Mutating a nanobody against BolA

The target was cell division protein BolA from Gammaproteobacteria: MITAEDIQQRLESGIEGAQAMVRLDGNKCLVAVASAAFEGLRSVKKQQLVYACLNELIASGELHAVSMHTYTPSEWESQKKLGIPGF

The starting nanobody, numbered sequentially along its chain, was: QVQLVESGGGSVQAGGSLRLSCAASGKTFNILWMGWFRQAPGKEREGVAALNTGDGGTYYADSVKGRFTVSLDNAKNTVYLQMNSLKPEDTALYYCAALLAYEEDENGGVMKLYWGQGTQVTVSA

This is the structural model for those sequences.
């Protein structure tokens, strides 16, 4: 059985310099990820980086849905002051 | 919305082969991959095989590697599962699945699995 910590470790290991927050409800998760790797990327490219970290969990059926927020470091600092959506 | 329709299930003796098909229709432009899951009685649904629609990358569960092959006809949005050297342990309801991606805004997105109705595969000893 997967845990929020396992998902967090996959994200932080798979995206250079990433910080991640994860909430897991059964087989659905919400992730918030901050990394300089997102700088200059369109939203679909940022989503693809997250997908690459979680691909095996989705393909195995351990996750059925992933909601995500992706931030550059400056966006992350600003968003933390407002509250990260869903956290 | 997307609709997934499976076909090709049936009964076969151990060592035999079956080929499953699944056609996707409706809003299919956001499909990241298509694939197959299965669920045997009293067990959880498990991933069997999947194929990325963009780069053709594949995933196989360890229990089917070397015996099953997933393939995709992009023009028809149809995924196939060739199942060879079938074993009684492969008996299950097989579901076609598609992973769809949605953008919500510049920072937000969702990926979600959609399922077909399932097609029964029964492998006799």
């Amino acid at each position: 059985m997967i845990t929020a910590e396992d998902i967090q470790q996959r994200l932080e290991s798979g995206i250079e310099g990433a910080q991640a927050m994860v909430r897991l409800d059964g087989n659905k998760c919400l992730v918030a990820v901050a990394s300089a790797a997102f700088e200059g990327l369109r939203s679909v490219k940022k989503q693809q980086l997250v997908y690459a970290c979680l691909n095996e969990l989705i393909a195995s059926g351990e996750l059925h849905a992933v909601s995500m927020h992706t931030y550059t470091p400056s966006e992350w600092e600003s968003q933390k002051k407002l509250g990260i959506p869903g956290f | 919305q997307v609709q997934l329709v499976e076909s090709g299930g049936g009964s076969v003796q151990a060592g035999g082969s079956l080929r499953l098909s699944c056609a996707a229709s409706g809003k299919t432009f956001n499909i990241l991959w298509m694939g197959w899951f299965r669920q045997a009685p009293g067990k959880e649904r498990e991933g069997v095989a999947a194929l990325n629609t963009g780069d053709g990358g594949t995933y196989y569960a360890d229990s089917v590697k070397g015996r099953f092959t997933v393939s995709l006809d992009n023009a028809k949005n149809t995924v196939y599962l060739q199942m060879n050297s079938l074993k009684p342990e492969d008996t299950a309801l097989y579901y076609c699945a598609a992973l769809l991606a949605y953008e919500e805004d510049e920072n937000g997105g969702v990926m979600k699995l959609y399922w077909g109705q399932g097609t029964q595969v029964t492998v006799s000893a």

All structures and binding effects described here were computed, not measured.

The first trial, Trp33→Arg/Gly54→Ile/Asp105→Gly/Asn107→His, gave a far poorer predicted binder. In CDR1, Trp33 had hydrogen-bonded to target Tyr51 and lain against Tyr51, Ile58 and Ala59, a largely nonpolar patch that arginine only grazed. In CDR3, His107 kept just part of asparagine's bonding to target Thr70 and lost its bond to Glu75. New contacts from Ile54 to target Gln48 and Tyr51 apparently could not compensate.

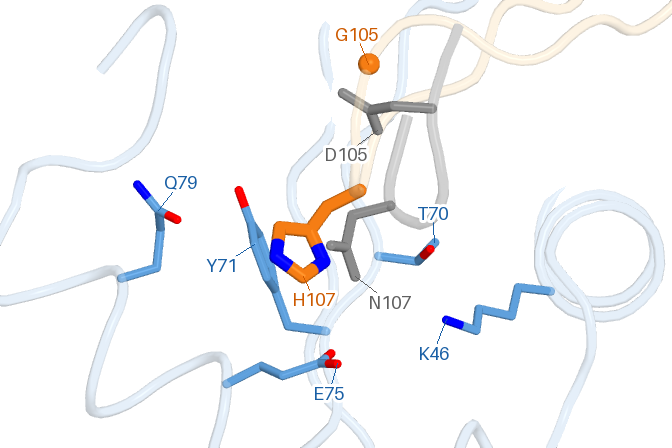
Asn107→His and Asp105→Gly near target Lys46, Thr70, Tyr71 and Glu75, with old side chains gray, new ones orange and target residues blue. These views use one predicted model apiece and draw its polar contacts as dashes; the description keeps to bonds found in a majority of the models.

With Tyr59→Leu/Leu99→Met, predicted affinity decreased sharply from the starting design, which remained the template. CDR2 position 59 left target Ala59 for Asn55 and Glu56, polar partners ill suited to leucine. In CDR3, Met99 retained target Ile58 but lost Tyr51. The backbone bond from framework Gly47 to target Ser60 also disappeared.

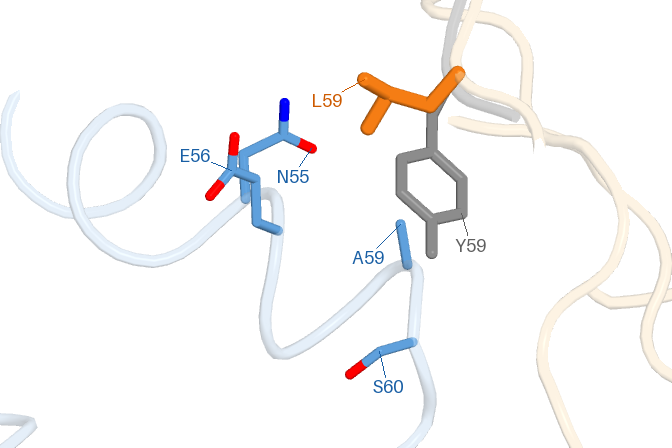
Tyr59→Leu with target Asn55, Glu56, Ala59 and Ser60.

Ala101→Ser/Leu113→Phe was computed to be strongly unfavorable. Ala101 had only brushed target Gln47, whereas Leu113 had nestled against Ile58 and His64 and bonded to the His64 backbone. A rigid ring may have been too bulky there, but the variant could not be placed reliably, leaving the cause uncertain.

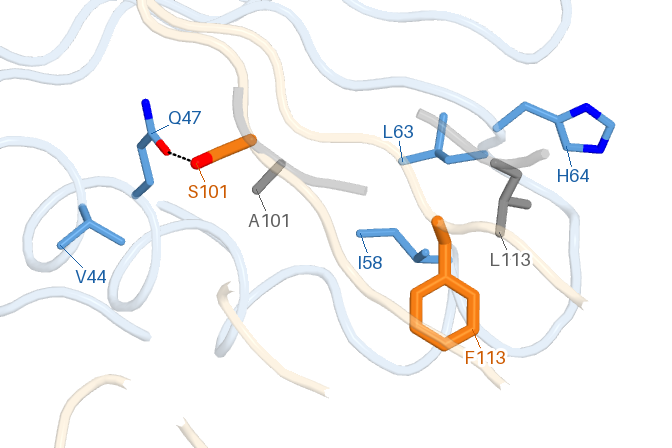
Leu113→Phe and Ala101→Ser near target Val44, Gln47, Ile58 and His64.

Asn52→Ser/Tyr102→Ile/Glu106→Asp/Asn107→His also made a much poorer predicted binder. The template's Asn52 and Tyr102 had made only slight contact, but Glu106 had bonded through its backbone to target Lys46, and Asn107 to Thr70 and Glu75. Disturbing this part of CDR3 was one possible cause, though no dependable binding geometry emerged.

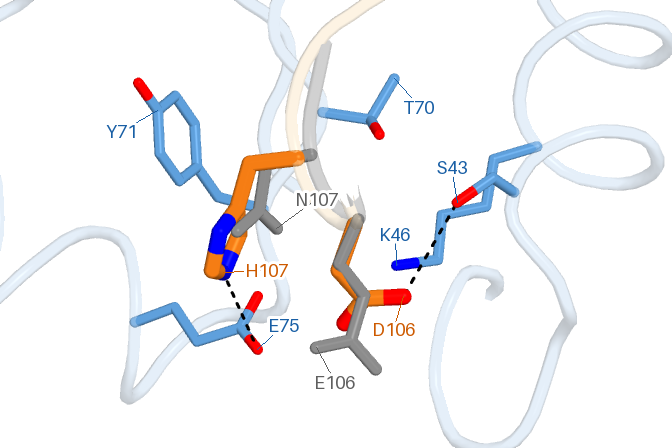
Asn107→His and Glu106→Asp near target Ser43, Lys46, Thr70 and Glu75.

Predicted affinity decreased steeply with Leu99→Glu/Tyr102→Arg. Leu99 had rested against target Tyr51 and Ile58, where a carboxylate would probably pay heavily for shedding water. The variant's placement was too uncertain to confirm this or to judge Arg102.

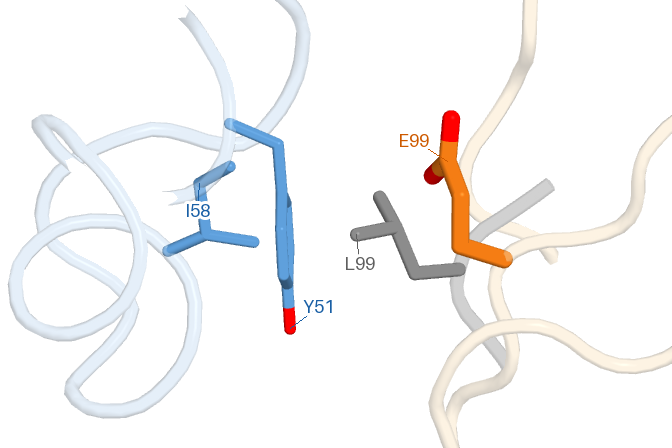
Leu99→Glu beside target Tyr51 and Ile58, with the variant laid onto the earlier design's pose.

Gly109→Tyr/Leu113→Val produced a better predicted binder, which became the template. Tyr109 preserved glycine's backbone bond to target Met68 and added side-chain contact with Ser43 and Gln47. The nanobody shifted, and its Asn30 bonded to those same two residues. These gains seemingly outweighed losses elsewhere: the shorter Val113 hardly reached target Ile58 and His64, and binder Trp33 left Ile58 and Ala59.

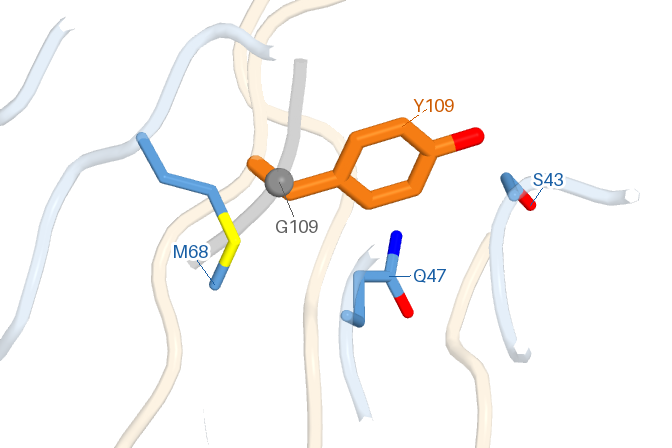
Gly109→Tyr with target Ser43, Gln47 and Met68.

Leu32→Met/Tyr109→Gly was computed to be highly unfavorable against this new template. Gly109 held the backbone bond to target Met68 but gave up the ring's contacts with Ser43 and Gln47. In CDR1, Met32 still touched target Gln48 but lacked leucine's backbone bond to it and its contact with Gln47. Both mutations thus loosened contact with the same helix.

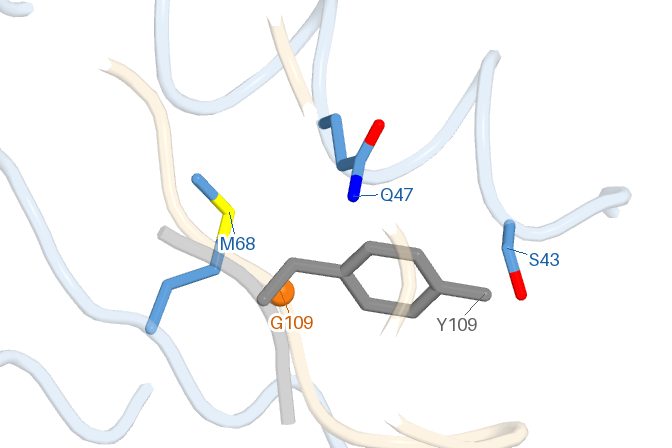
Tyr109→Gly beside target Ser43, Gln47 and Met68.

Next came Trp33→Gln/Asn52→Ser/Asn107→Ser/Val113→Leu, and predicted affinity increased. Gln33 maintained the hydrogen bond to target Tyr51, touched Ala59 and bonded to the Asn55 backbone, as suits an amide able to donate and accept. The small Ser52 also bonded to Tyr51, and the Ser107 backbone to target His69. Leu113 recovered its fit against target Ile58 and His64, backbone bond included. All four were carried forward, their individual contributions unresolved.

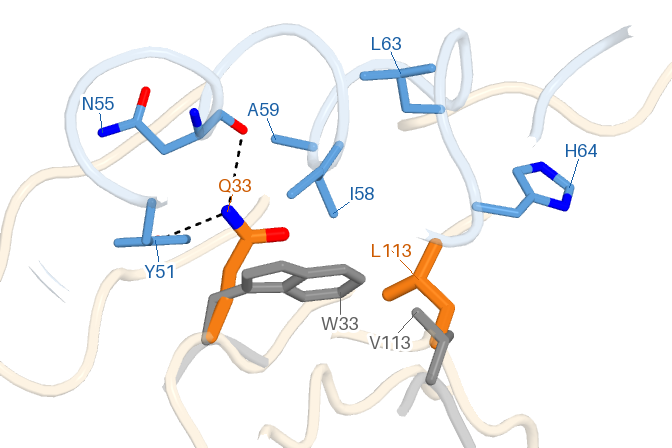
Trp33→Gln and Val113→Leu near target Tyr51, Asn55, Ile58 and His64, with the old binder laid onto the new pose.

The Gln33→Arg/Tyr109→Gly variant was a far poorer predicted binder. Arg33 still lay against target Tyr51 and Ala59 but lacked glutamine's hydrogen bonds, and the binder's Ser52 and Ala50 lost contact with those residues. Gly109 surrendered tyrosine's contacts with target Ser43 and Gln47, so two separate parts of the interface had thinned.

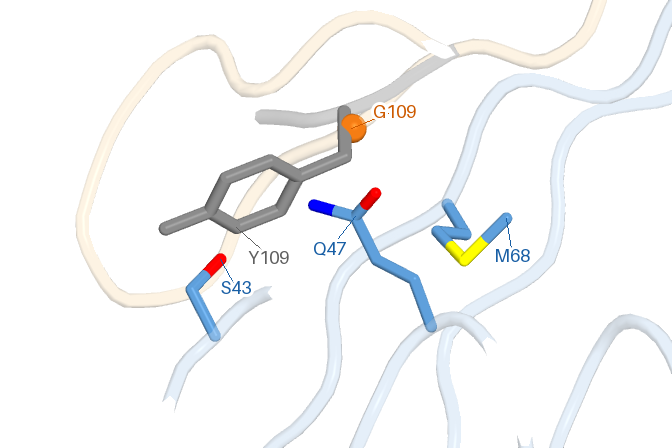
Tyr109→Gly with target Ser43, Gln47 and Met68.

Glu104→His/Tyr109→Phe left predicted affinity essentially unchanged, and the template stayed. Lacking the hydroxyl, Phe109 lost the bond to target Ser43 but settled among Lys46, Gln47, Val50, Met68 and Thr70, while binder Glu103 bonded to Ser43 instead. The hydroxyl therefore looked dispensable. Position 104 had little contact as either residue.

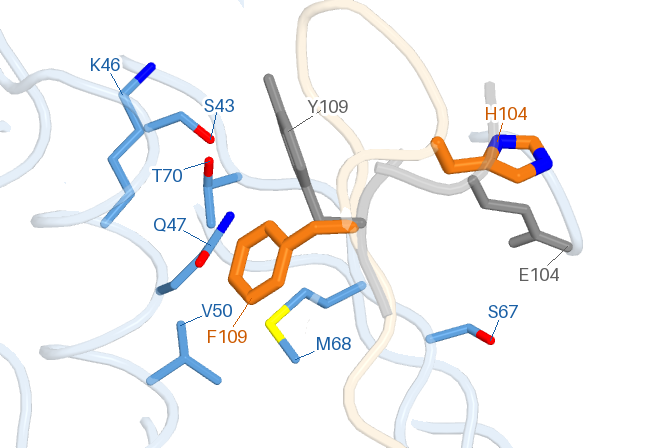
Tyr109→Phe and Glu104→His near target Ser43, Gln47, Val50, Ser67 and Met68.

For Ser52→Trp/Tyr59→Phe, predicted affinity decreased greatly. Ser52 had sat close against target Tyr51, where an indole might not fit, and binder Tyr59 had covered target Ala59 and Ser60. Without a credible model of the complex, crowding could not be separated from loss of the tyrosine hydroxyl.

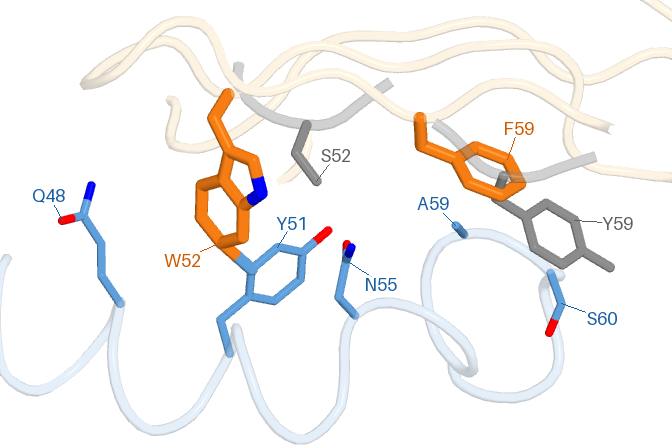
Ser52→Trp and Tyr59→Phe near target Tyr51, Asn55, Ala59 and Ser60.

Gln33→Arg/Ser107→Gly was computed to be very unfavorable. This time Arg33 bonded to target Tyr51 and the Asn55 backbone but no longer sat snugly against Tyr51 and Ala59. Gly107 lost the backbone bond to target His69. In none of its trials had arginine combined hydrogen bonding with a close fit, suggesting it was too long or too charged for this site.

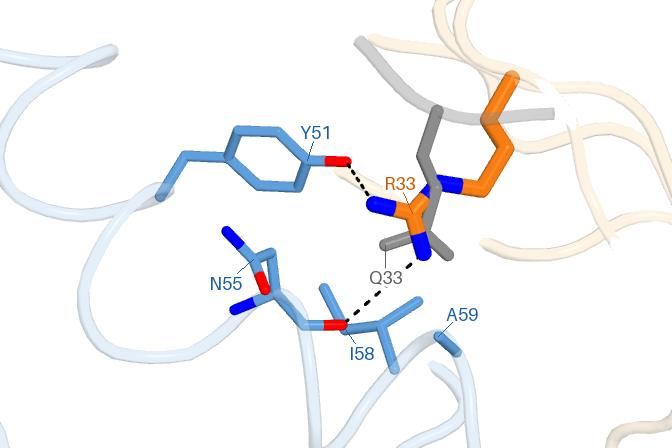
Gln33→Arg with target Tyr51, Asn55, Ile58 and Ala59.

Tyr109→Gly/Met111→Leu gave a better predicted binder and became the template. Leu111 matched methionine's contacts with target Tyr51, Val66 and Met68 and its backbone bond to Val66. Although the ring at 109 was gone, binder Tyr102, Glu103 and Asp105 engaged target Gln47 and Ser43. Since Tyr109→Gly had featured in two large predicted losses, the less flexible leucine may have supplied the gain, but the contacts did not establish that.

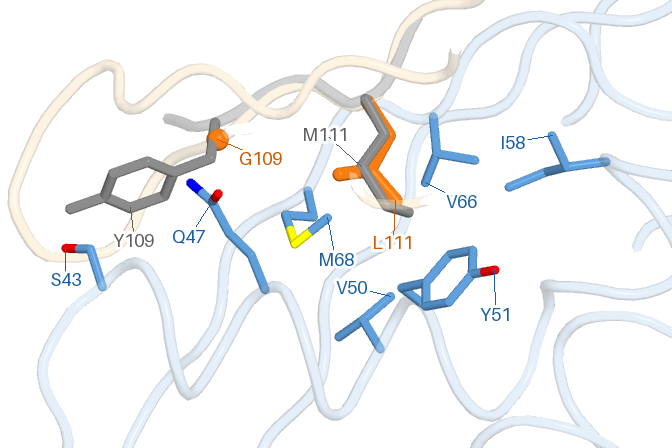
Met111→Leu and Tyr109→Gly near target Ser43, Gln47, Tyr51, Val66 and Met68.

With Lys112→His/Leu113→Asp, predicted affinity decreased. His112 gained firmer contact with target Ala65, and Asp113 kept the backbone bond to His64 while adding another hydrogen bond to it. However, aspartate lost target Ile58, and the polar gain probably did not repay that nonpolar contact.

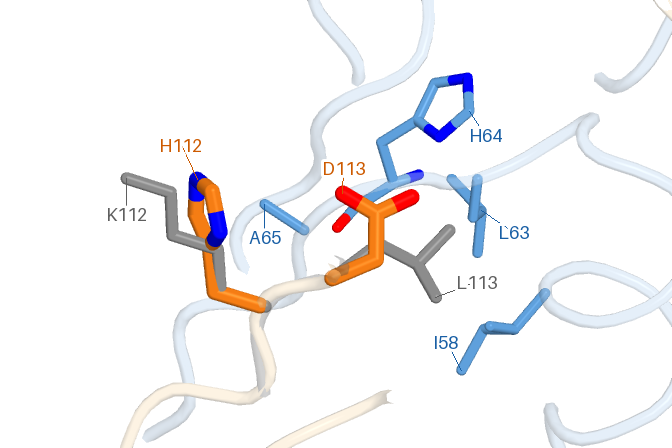
Leu113→Asp and Lys112→His near target Ile58, His64 and Ala65.

Asp105→Thr/Ser107→Asp was computed to be roughly neutral and was not kept. Asp107 retained serine's backbone bonds to target Thr70 and formed a salt bridge with Lys46, but it also approached the like-charged Glu75 and lost Tyr71. Thr105 gave up the backbone bond to target Ser43. Gains and losses plausibly cancelled.

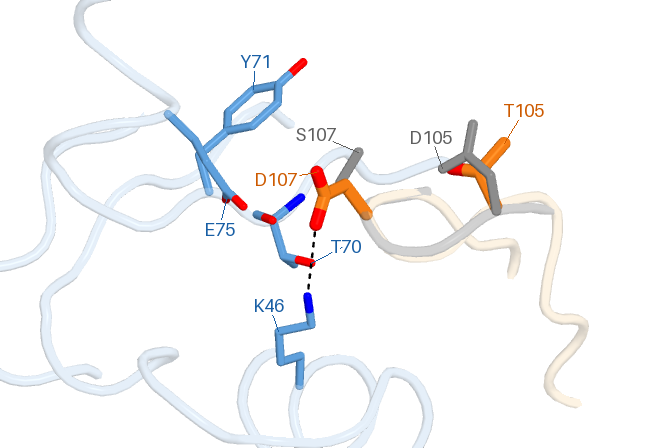
Ser107→Asp and Asp105→Thr near target Lys46, Thr70, Tyr71 and Glu75.

Leu111→Met/Leu113→Ile yielded a poorer predicted binder. Both residues preserved their target partners and backbone bonds, and only the bond from binder Asp105 to target Ser43 vanished. The contacts explained little, although methionine's flexibility or isoleucine's branching near the backbone could have worsened the fit.

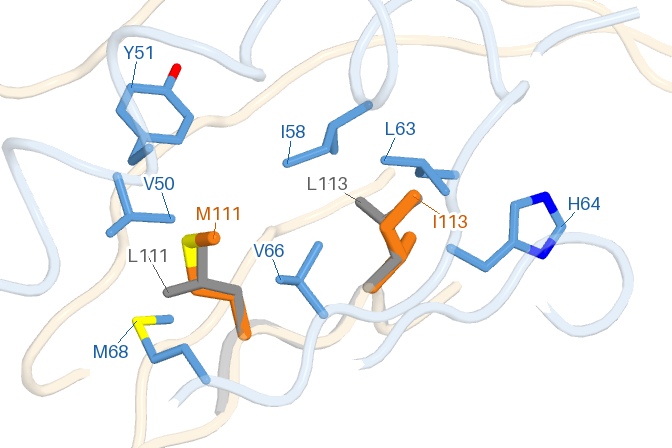
Leu111→Met and Leu113→Ile near target Tyr51, Ile58, His64, Val66 and Met68.

The best design overall came from Tyr109→Gly/Met111→Leu and was a far better predicted binder than the start, with a confidently modelled interface. Its net mutations were Trp33→Gln/Asn52→Ser/Asn107→Ser/Met111→Leu: QVQLVESGGGSVQAGGSLRLSCAASGKTFNILQMGWFRQAPGKEREGVAALSTGDGGTYYADSVKGRFTVSLDNAKNTVYLQMNSLKPEDTALYYCAALLAYEEDESGGVLKLYWGQGTQVTVSA

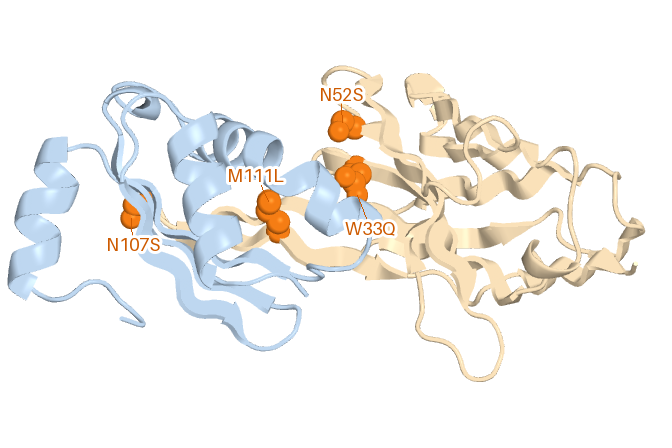
The whole final complex, with the target pale blue, the binder pale orange and side chains differing from the start as orange spheres.

The predictions favored a CDR3 that paired like a strand with the target, binder positions 107, 109, 111 and 113 bonding to the backbones of Thr70, Met68, Val66 and His64. Leucines at binder 99, 111 and 113 suited the nonpolar surface formed by target Tyr51, Ile58, Val66 and Met68. Tyr51 also welcomed neutral hydrogen-bonding partners, Gln33 and Ser52, while binder Phe37, Gly47 and Tyr59 held the target's Ala59 to Gly61 stretch. Binder 107 accommodated serine or aspartate, and 109 took glycine or an aromatic ring, depending on the rest of the design.

Because mutations always came in groups, the warnings were tentative. The predictions argued against arginine at binder 33, histidine at 107, acidic residues facing target Ile58, large rings at binder 52 or 113, and replacing binder Tyr59 or Leu99.